# Swapping residues in a nanobody against 3-demethylubiquinone-9 3-methyltransferase

The target is bacterial 3-demethylubiquinone-9 3-methyltransferase.

Target sequence: MVRHRSAGGRRVLTPPEYTDAVSLEIRCDTQKELDHYWNRLLAGGGREVQCGWLIDRYGVRWQVTPHMLYDLARGDDPEAARRAFTAMMSMVKLDVATLEAAARGD

Starting nanobody, numbered sequentially along its chain: QVQLVESGGGLVQPGGSLRLSCAASRSILNVFYAGWYRQAPGKERESVASHFSGFGPLYADSVKGRFTISRDNAKNTVYLQMNSLKPEDTAVYYCTTLSASDVGRSWGQGTQVTVSS

Predicted complex (target, then binder):
Amino acid sequence: MVRHRSAGGRRVLTPPEYTDAVSLEIRCDTQKELDHYWNRLLAGGGREVQCGWLIDRYGVRWQVTPHMLYDLARGDDPEAARRAFTAMMSMVKLDVATLEAAARGD
Amino acid sequence: QVQLVESGGGLVQPGGSLRLSCAASRSILNVFYAGWYRQAPGKERESVASHFSGFGPLYADSVKGRFTISRDNAKNTVYLQMNSLKPEDTAVYYCTTLSASDVGRSWGQGTQVTVSS
């Protein structure tokens, strides 16, 4: 559930408000798609956070992640998943090739 | 940055159990990653258990089936349930988190676990 909050300031709101507890997720199939959403969401005053997270100019928190991470998390190779997630911890915008290389043990 | 305080460590016999707690100074609802690491004297800190929101928990092979990571958002606390403890599990255990609100990783100060006859 997304609650809106103005980007310029905070006050007690009677309609829905955005908080750190509310975020939106985009699952991407390709690096090109991931780059597209990353850049579009940051436009006009967004801020990068970490691990594929960003805050857009309206204060909405987004996670922009490649689908392969979910495939790894659900897969039968937990060590590959651990390596990929460890690599993710060093990133701001996620890089699919780097995550795939980490999963392979490279 | 949220401040983290680990507790629940102590001296336990092999085969025993301990539950570690990691209390956060504020809400952990924005925490999308929580992890437990451990460091024995003279060794590098190693990941023991981790949980990324949406992906489920991951464990080191050495603790799989014996340790369980969990969290209680209402209490702002992350847990590590440790069963069937072995002398090899002796270490200082550290909690760590990543939040959607801030750049950077938070670490606790650690809690000592000693498994000894």
């Amino acid at each position: 559930m997304v609650r809106h909050r103005s980007a310029g300031g905070r006050r007690v709101l009677t309609p829905p408000e955005y908080t750190d507890a509310v975020s939106l997720e985009i699952r991407c199939d390709t690096q090109k798609e991931l780059d597209h959403y990353w850049n579009r969401l940051l436009a006009g005053g967004g801020r990068e956070v970490q691990c594929g997270w960003l805050i857009d100019r309206y204060g909405v928190r987004w996670q922009v992640t490649p689908h392969m991470l979910y495939d790894l998390a659900r897969g039968d190779d937990p060590e590959a998943a651990r390596r990929a997630f460890t690599a993710m911890m060093s990133m701001v915008k996620l890089d699919v090739a780097t995550l795939e290389a980490a999963a392979r043990g490279d | 940055q949220v401040q983290l305080v680990e507790s629940g460590g102590g001296l336990v016999q092999p085969g025993g159990s301990l539950r570690l707690s990691c209390a956060a100074s504020r809400s952990i609802l924005n925490v999308f990653y929580a992890g437990w690491y451990r460091q024995a004297p003279g060794k590098e800190r190693e990941s023991v258990a981790s949980h990324f929101s949406g992906f489920g928990p991951l464990y080191a092979d050495s603790v799989k089936g014996r340790f369980t990571i969990s969290r209680d958002n209402a209490k702002n606390t992350v847990y590590l349930q440790m069963n069937s403890l072995k002398p090899e599990d002796t270490a200082v255990y550290y909690c760590t988190t990543l939040s959607a609100s801030d750049v950077g990783r938070s670490w606790g100060q650690g809690t000592q676990v000693t498994v000894s006859s």

All structures and binding effects here are computed predictions, not measurements.

## Round 1: F32L and Y59R

Problem: How does the starting binder respond to F32L in CDR1 and Y59R in CDR2?

Solution: The calculation disfavors the pair, so the start remains the incumbent. Binder F32 rests against target Q50, C51 and W53, while Y59 only grazes target R82. The variant has no reliable pose, and the two swaps cannot be judged separately.

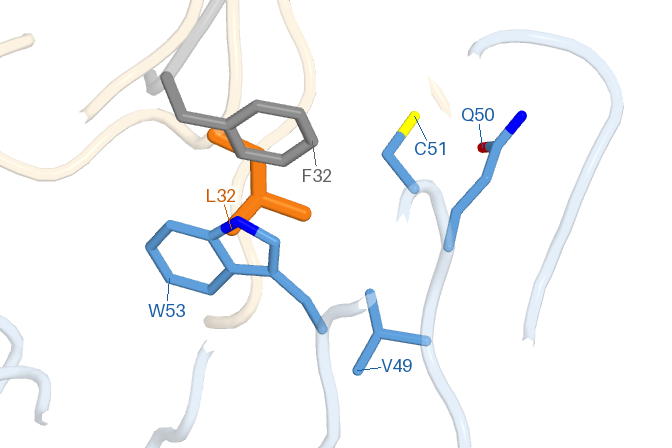
F32L beside target V49, Q50, C51 and W53, with the old side chain gray, the new one orange and the target blue. The close-ups each come from a single predicted structure, whose polar contacts are dashed; some don't hold up in repeat predictions, and the text doesn't count them.

## Round 2: S53T and A100V

Problem: What comes of S53T in CDR2 together with A100V in CDR3?

Solution: The pair is predicted to stabilize the complex and becomes the incumbent. Binder S53 has no consistent partner, but threonine, with its extra methyl, meets target W53. V100 keeps alanine's contact with that tryptophan and also reaches target R61. Both swaps plausibly bury more nonpolar surface, though neither earns the credit alone.

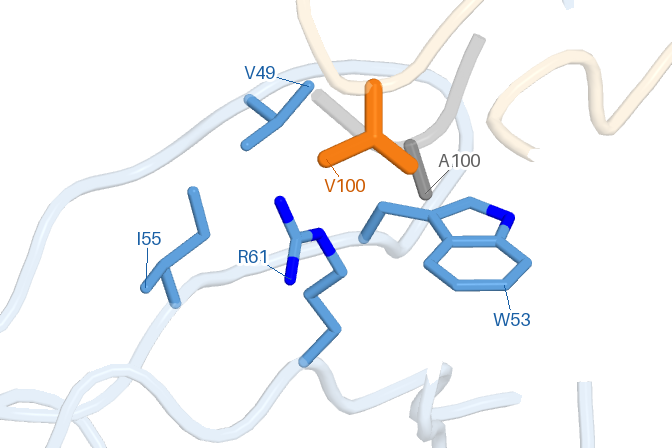
A100V with target V49, W53, I55 and R61.

## Round 3: L58F and R105L

Problem: How do L58F in CDR2 and R105L in CDR3 fare?

Solution: The calculation favors them, and both are carried forward. Binder L58 leans on target F85, whereas the broader phenylalanine also covers A73, A81 and R82. Position 105 merely brushes target M89 before and after. Elsewhere, binder F32 gains target Q63 and M88, and binder L98 gains target C51. A flat ring seems to suit this helical surface, but either swap could contribute.

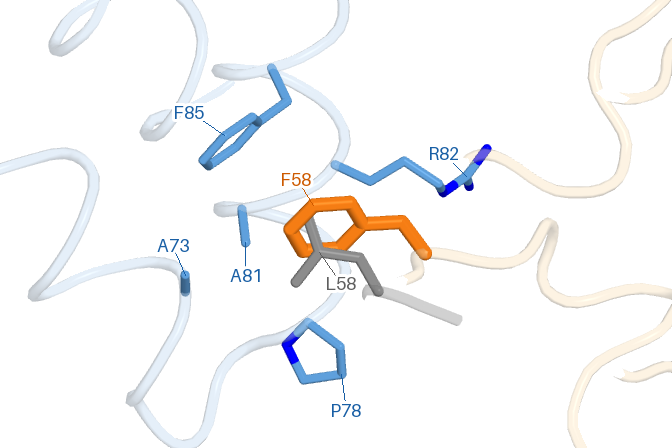
L58F with target A73, P78, A81, R82 and F85.

## Round 4: V100P

Problem: What does V100P do in CDR3?

Solution: It is predicted to destabilize the complex greatly, and the incumbent stays. Valine sits against target W53 and R61, but the proline variant cannot be placed with confidence. Proline restricts the backbone and removes an amide hydrogen, which may disturb the loop.

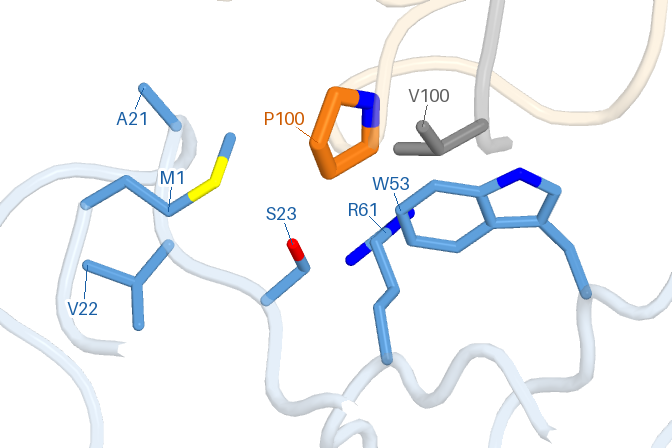
V100P near target A21, V22, S23, W53 and R61.

## Round 5: Y59R

Problem: What happens with Y59R alone in CDR2?

Solution: The calculation strongly disfavors it, so tyrosine stays. Both side chains only skim target R82, and binder L98 loses target C51. These small contact changes do not explain so large a setback.

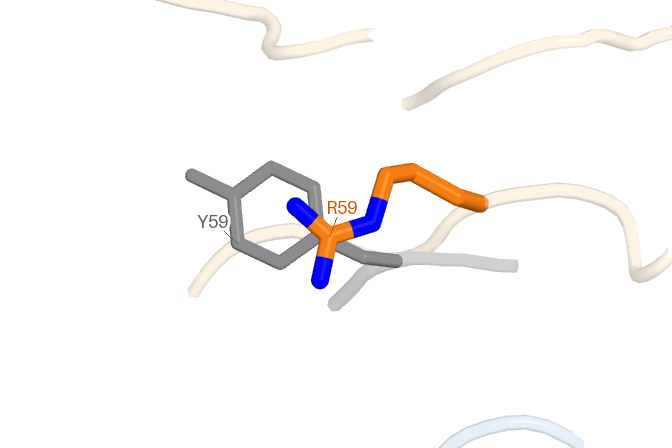
Y59R, with no target residue close enough to draw.

## Round 6: F58D and V100H

Problem: How does the binder take F58D in CDR2 with V100H in CDR3?

Solution: A large destabilization is predicted, and neither swap is kept. Binder F58 covers target A73, A81, R82 and F85, and V100 meets target W53 and R61. No dependable pose emerges for the variant. Both swaps bring polar groups to sites held by nonpolar packing, so either may be costly.

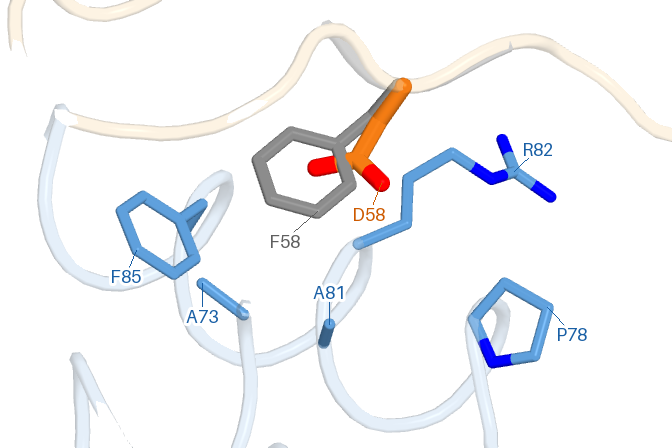
F58D, laid onto the earlier design's pose, with target A73, P78, A81, R82 and F85.

## Round 7: F32Y

Problem: What is the effect of F32Y, which adds a hydroxyl in CDR1?

Solution: It is heavily disfavored by the calculation and is dropped. Tyrosine retains target W53, Q63 and M88 and hydrogen-bonds to Q63, but loses C51. Binder N30 gains packing with target D20. However, binder F55 loses target L69, and binder S101 and G104 lose their hydrogen bonds to target R61 and Q50. Accommodating the hydroxyl may cost more than its bond returns.

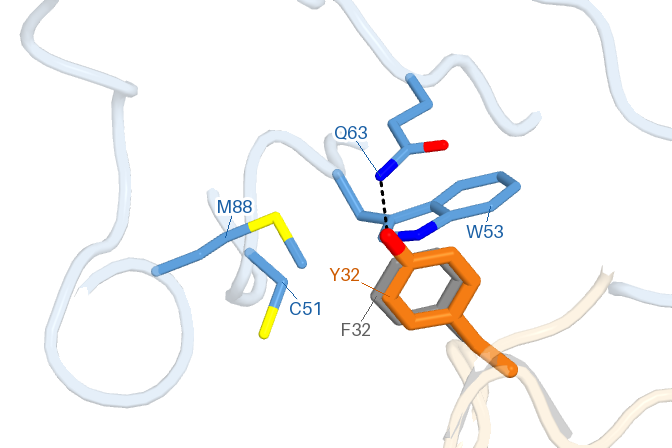
F32Y among target C51, W53, Q63 and M88.

## Round 8: L29R and F55V

Problem: Where do L29R in CDR1 and F55V in CDR2 lead?

Solution: Together they are predicted to destabilize the complex sharply, leaving the incumbent in place. Binder L29 touches target A21, but arginine finds no lasting partner. V55 keeps target A73 and F85 while giving up L69 and Y70, probably because it lacks the ring's reach. The pose shifts, trading contacts elsewhere, and neither swap can be singled out.

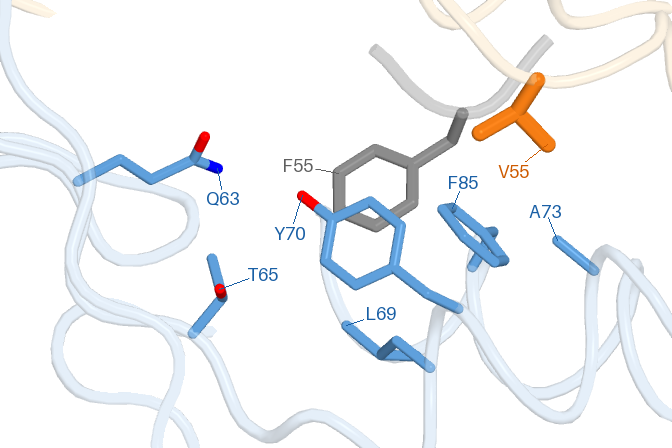
F55V with target L69, Y70, A73 and F85.

## Round 9: Y33I and F55N

Problem: What follows from Y33I in CDR1 plus F55N in CDR2?

Solution: The calculation strongly disfavors the combination, which is set aside. Binder Y33 lies against target M89, and F55 against target L69, Y70, A73 and F85. The variant's placement is uncertain. A small polar amide seems ill suited to that greasy patch, though losing Y33 may also matter.

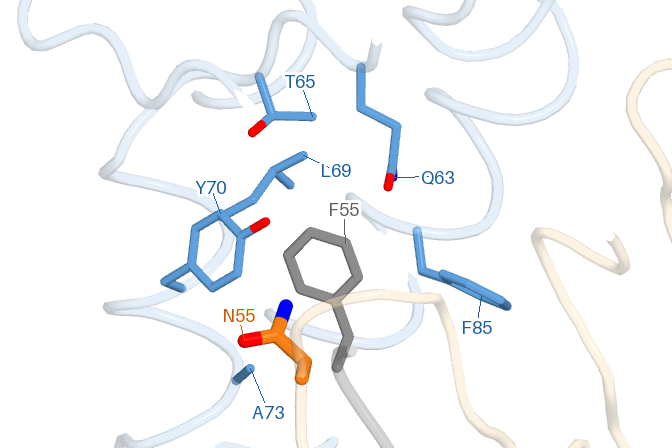
F55N near target L69, Y70, A73 and F85.

## Round 10: V100Y

Problem: How does V100Y play out in CDR3?

Solution: The predicted complex is far less stable, so valine remains. Its contacts with target W53 and R61 give way to a model with no trustworthy pose. Tyrosine's rigid ring may be too bulky for this site.

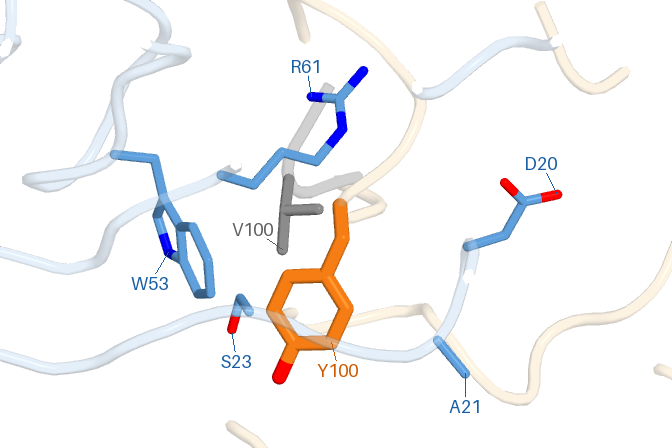
V100Y near target D20, A21, S23, W53 and R61.

## Round 11: S27M and F52D

Problem: What does the calculation make of S27M in CDR1 and F52D in CDR2?

Solution: It disfavors them by a wide margin, and the incumbent holds. Binder S27 has no regular target contact, while F52 nestles against target F85, M88 and M89. The variant yields no clear binding geometry. Burying a carboxylate among those hydrophobic residues is the likelier problem, though that swap is not tested alone.

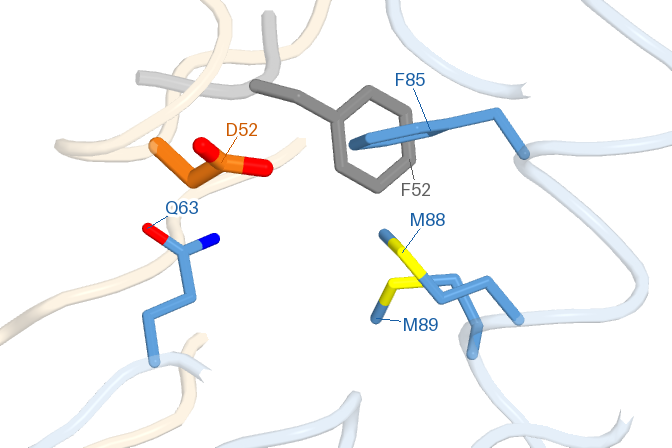
F52D with target Q63, F85, M88 and M89.

## Round 12: L29M and F55I

Problem: How do the hydrophobic swaps L29M in CDR1 and F55I in CDR2 fare?

Solution: They are predicted to destabilize the complex severely and are discarded. Binder L29 meets target A21, and F55 spans target L69, Y70, A73 and F85, but the variant cannot be positioned reliably. Valine, asparagine and isoleucine at 55 all accompany large setbacks. This suggests the ring matters, although each comes with another swap.

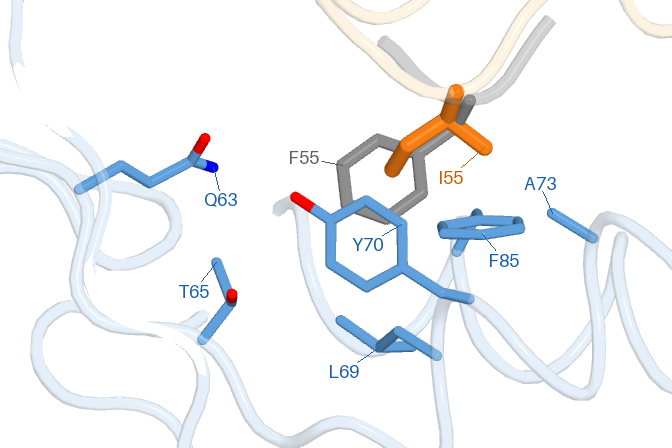
F55I near target L69, Y70, A73 and F85.

## Round 13: Y59Q

Problem: What does Y59Q change in CDR2?

Solution: It is strongly disfavored, and the incumbent is unchanged. Binder Y59 makes only glancing contact with target R82, yet the glutamine variant has no convincing pose. Since charged and neutral replacements both fare badly, the tyrosine may support the binder's own structure.

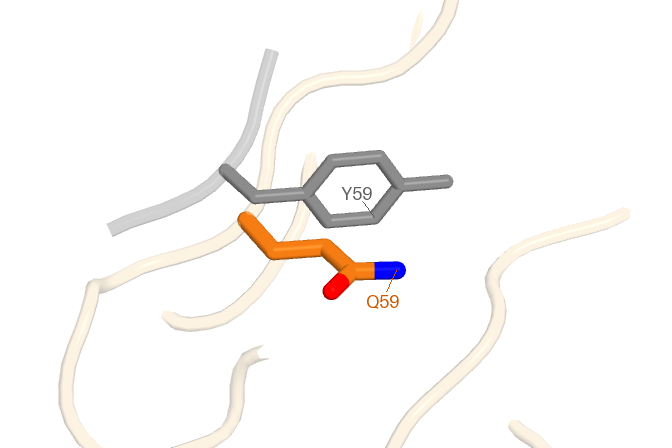
Y59Q, with no target residue within drawing range.

## Round 14: G54I

Problem: What happens when G54I adds a side chain in CDR2?

Solution: The calculation predicts a major destabilization, so glycine stays. Isoleucine turns a faint contact with target Y70 into real packing, and binder F32, S99 and D102 gain contacts with target Q50. But F32 loses target Q63 and M88, and binder L98 loses target C51. The added bulk may displace the binder, or the loop may need glycine's flexibility.

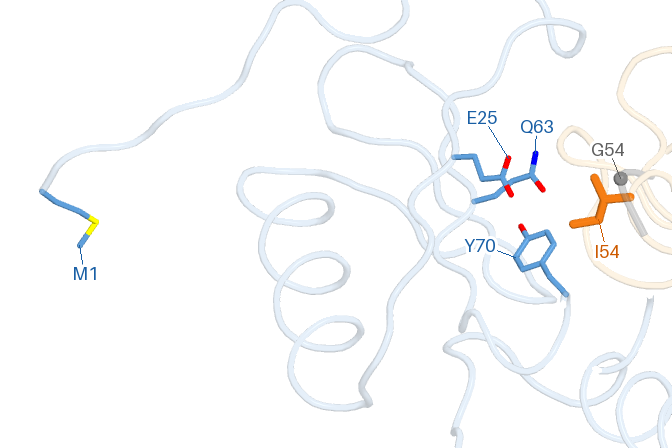
G54I with target M1, E25, Q63 and Y70.

## Round 15: V100I

Problem: What comes of V100I in CDR3?

Solution: This swap is predicted to stabilize the complex and gives a new incumbent. Isoleucine preserves valine's contacts with target W53 and R61 and extends to D20. One extra carbon apparently fills available space while keeping the branched, nonpolar shape that proline, histidine and tyrosine lack.

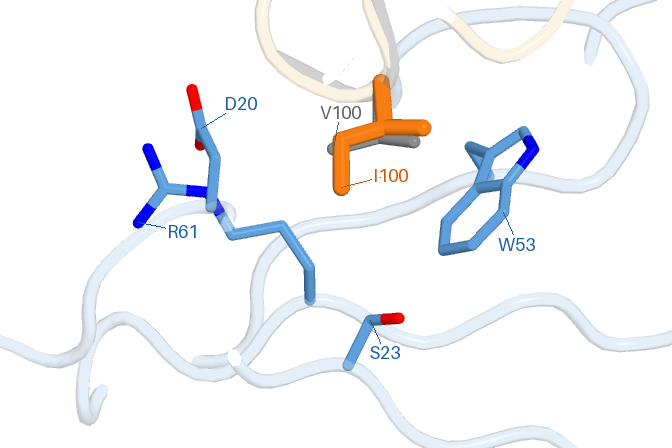
V100I with target D20, S23, W53 and R61.

## Round 16: L98F and V103G

Problem: How does CDR3 respond to L98F with V103G?

Solution: The pair is heavily disfavored and is not kept. Binder F98 adds target W53 to leucine's Q50 and C51, while G103 gives up valine's packing against target V49. Binder S99 and I100 gain contacts, but F32 loses target C51 and Q63. The new ring may crowd F32, or glycine may loosen the loop.

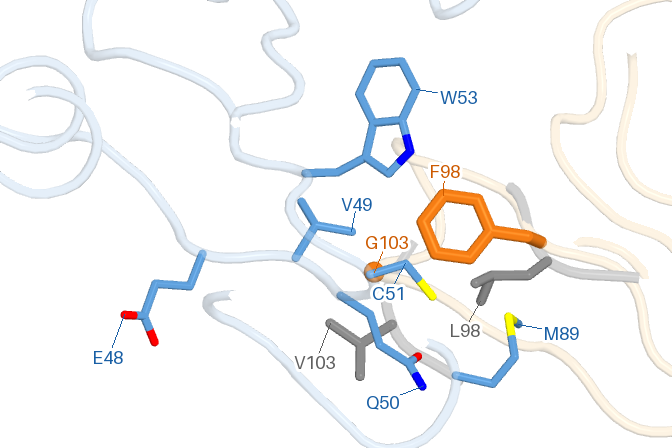
L98F and V103G with target V49, Q50, C51, W53 and M89.

## Round 17: F32Y

Problem: How does F32Y in CDR1 behave with I100 present?

Solution: A large destabilization is again predicted, and phenylalanine stays. Tyrosine once more gains a hydrogen bond to target Q63 and loses C51. Binder I100 and S101 gain backbone hydrogen bonds to target R61, but I100 loses its packing there and binder L98 loses target Q50. The repeat suggests the hydroxyl itself fits poorly.

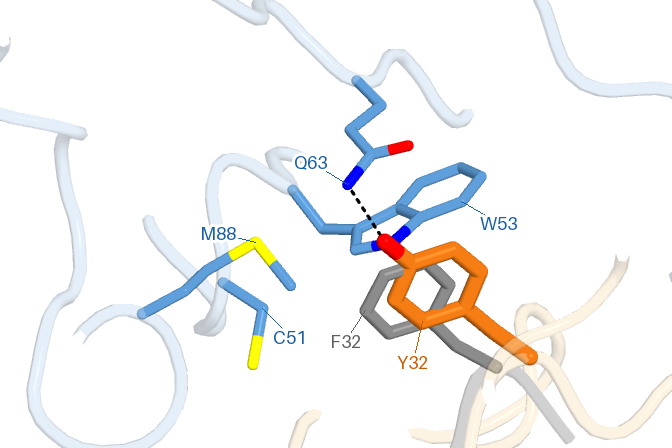
F32Y with target C51, W53, Q63 and M88.

## Round 18: I100P and S101F

Problem: What is the effect of I100P with S101F in CDR3?

Solution: The calculation strongly disfavors the pair, and the incumbent stands. Binder P100 keeps target W53 and R61, adds a backbone hydrogen bond to R61, and trades D20 for S23. F101 lies against target A21, V22 and R61 but forfeits serine's hydrogen bonds to D20, R61 and R47. Those lost bonds, proline's rigidity or both may be responsible.

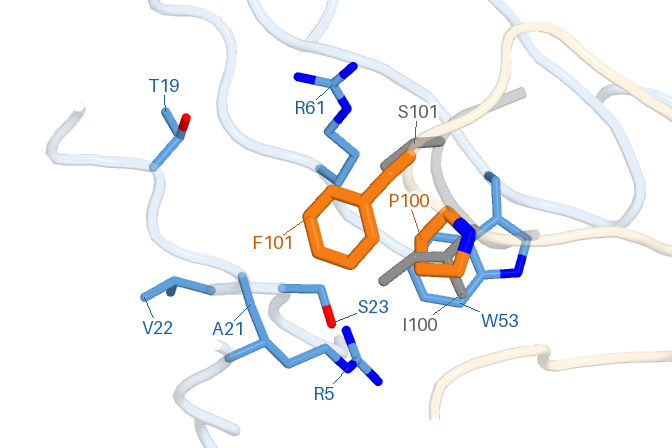
I100P and S101F near target A21, V22, S23, W53 and R61.

## The final design

The best design is the round 15 incumbent, carrying S53T, L58F, A100I and R105L. The calculation greatly favors it over the start, although its predicted interface is only moderately confident.

Final sequence: QVQLVESGGGLVQPGGSLRLSCAASRSILNVFYAGWYRQAPGKERESVASHFTGFGPFYADSVKGRFTISRDNAKNTVYLQMNSLKPEDTAVYYCTTLSISDVGLSWGQGTQVTVSS

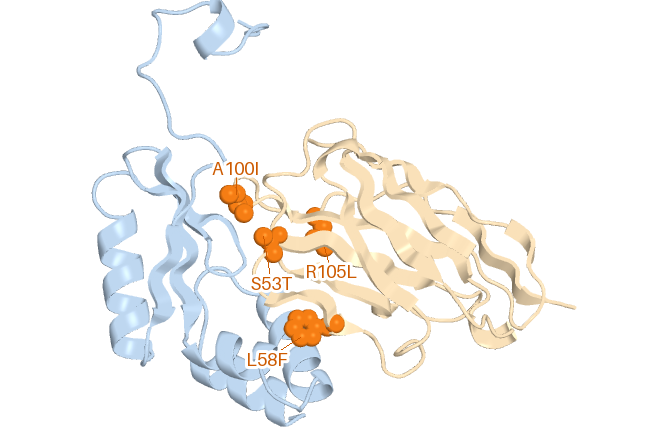
The whole final complex, with the target pale blue, the binder pale orange and side chains that differ from the start as orange spheres.

## What this target wants from a binder

The predictions favor aromatic cover for the target's helices. Binder F52, F55 and F58 surround target F85, and binder Y33 meets target M89. The evidence here comes from paired swaps, but smaller or polar replacements consistently accompany setbacks.

Around target W53, they favor closely fitted nonpolar side chains: phenylalanine at binder position 32 and isoleucine at 100, with L98 and V103 along the target's 49–51 stretch. Polar contacts complete the modelled interface. Binder N30 and S101 hydrogen-bond to target D20, S101 also bonds to target R61, and binder K64 forms a salt bridge with target E79.

The predictions argue against a hydroxyl at binder position 32, proline or tyrosine at 100, bulk at G54, and arginine or glutamine at Y59. They also caution that a new contact can come at the expense of existing ones nearby.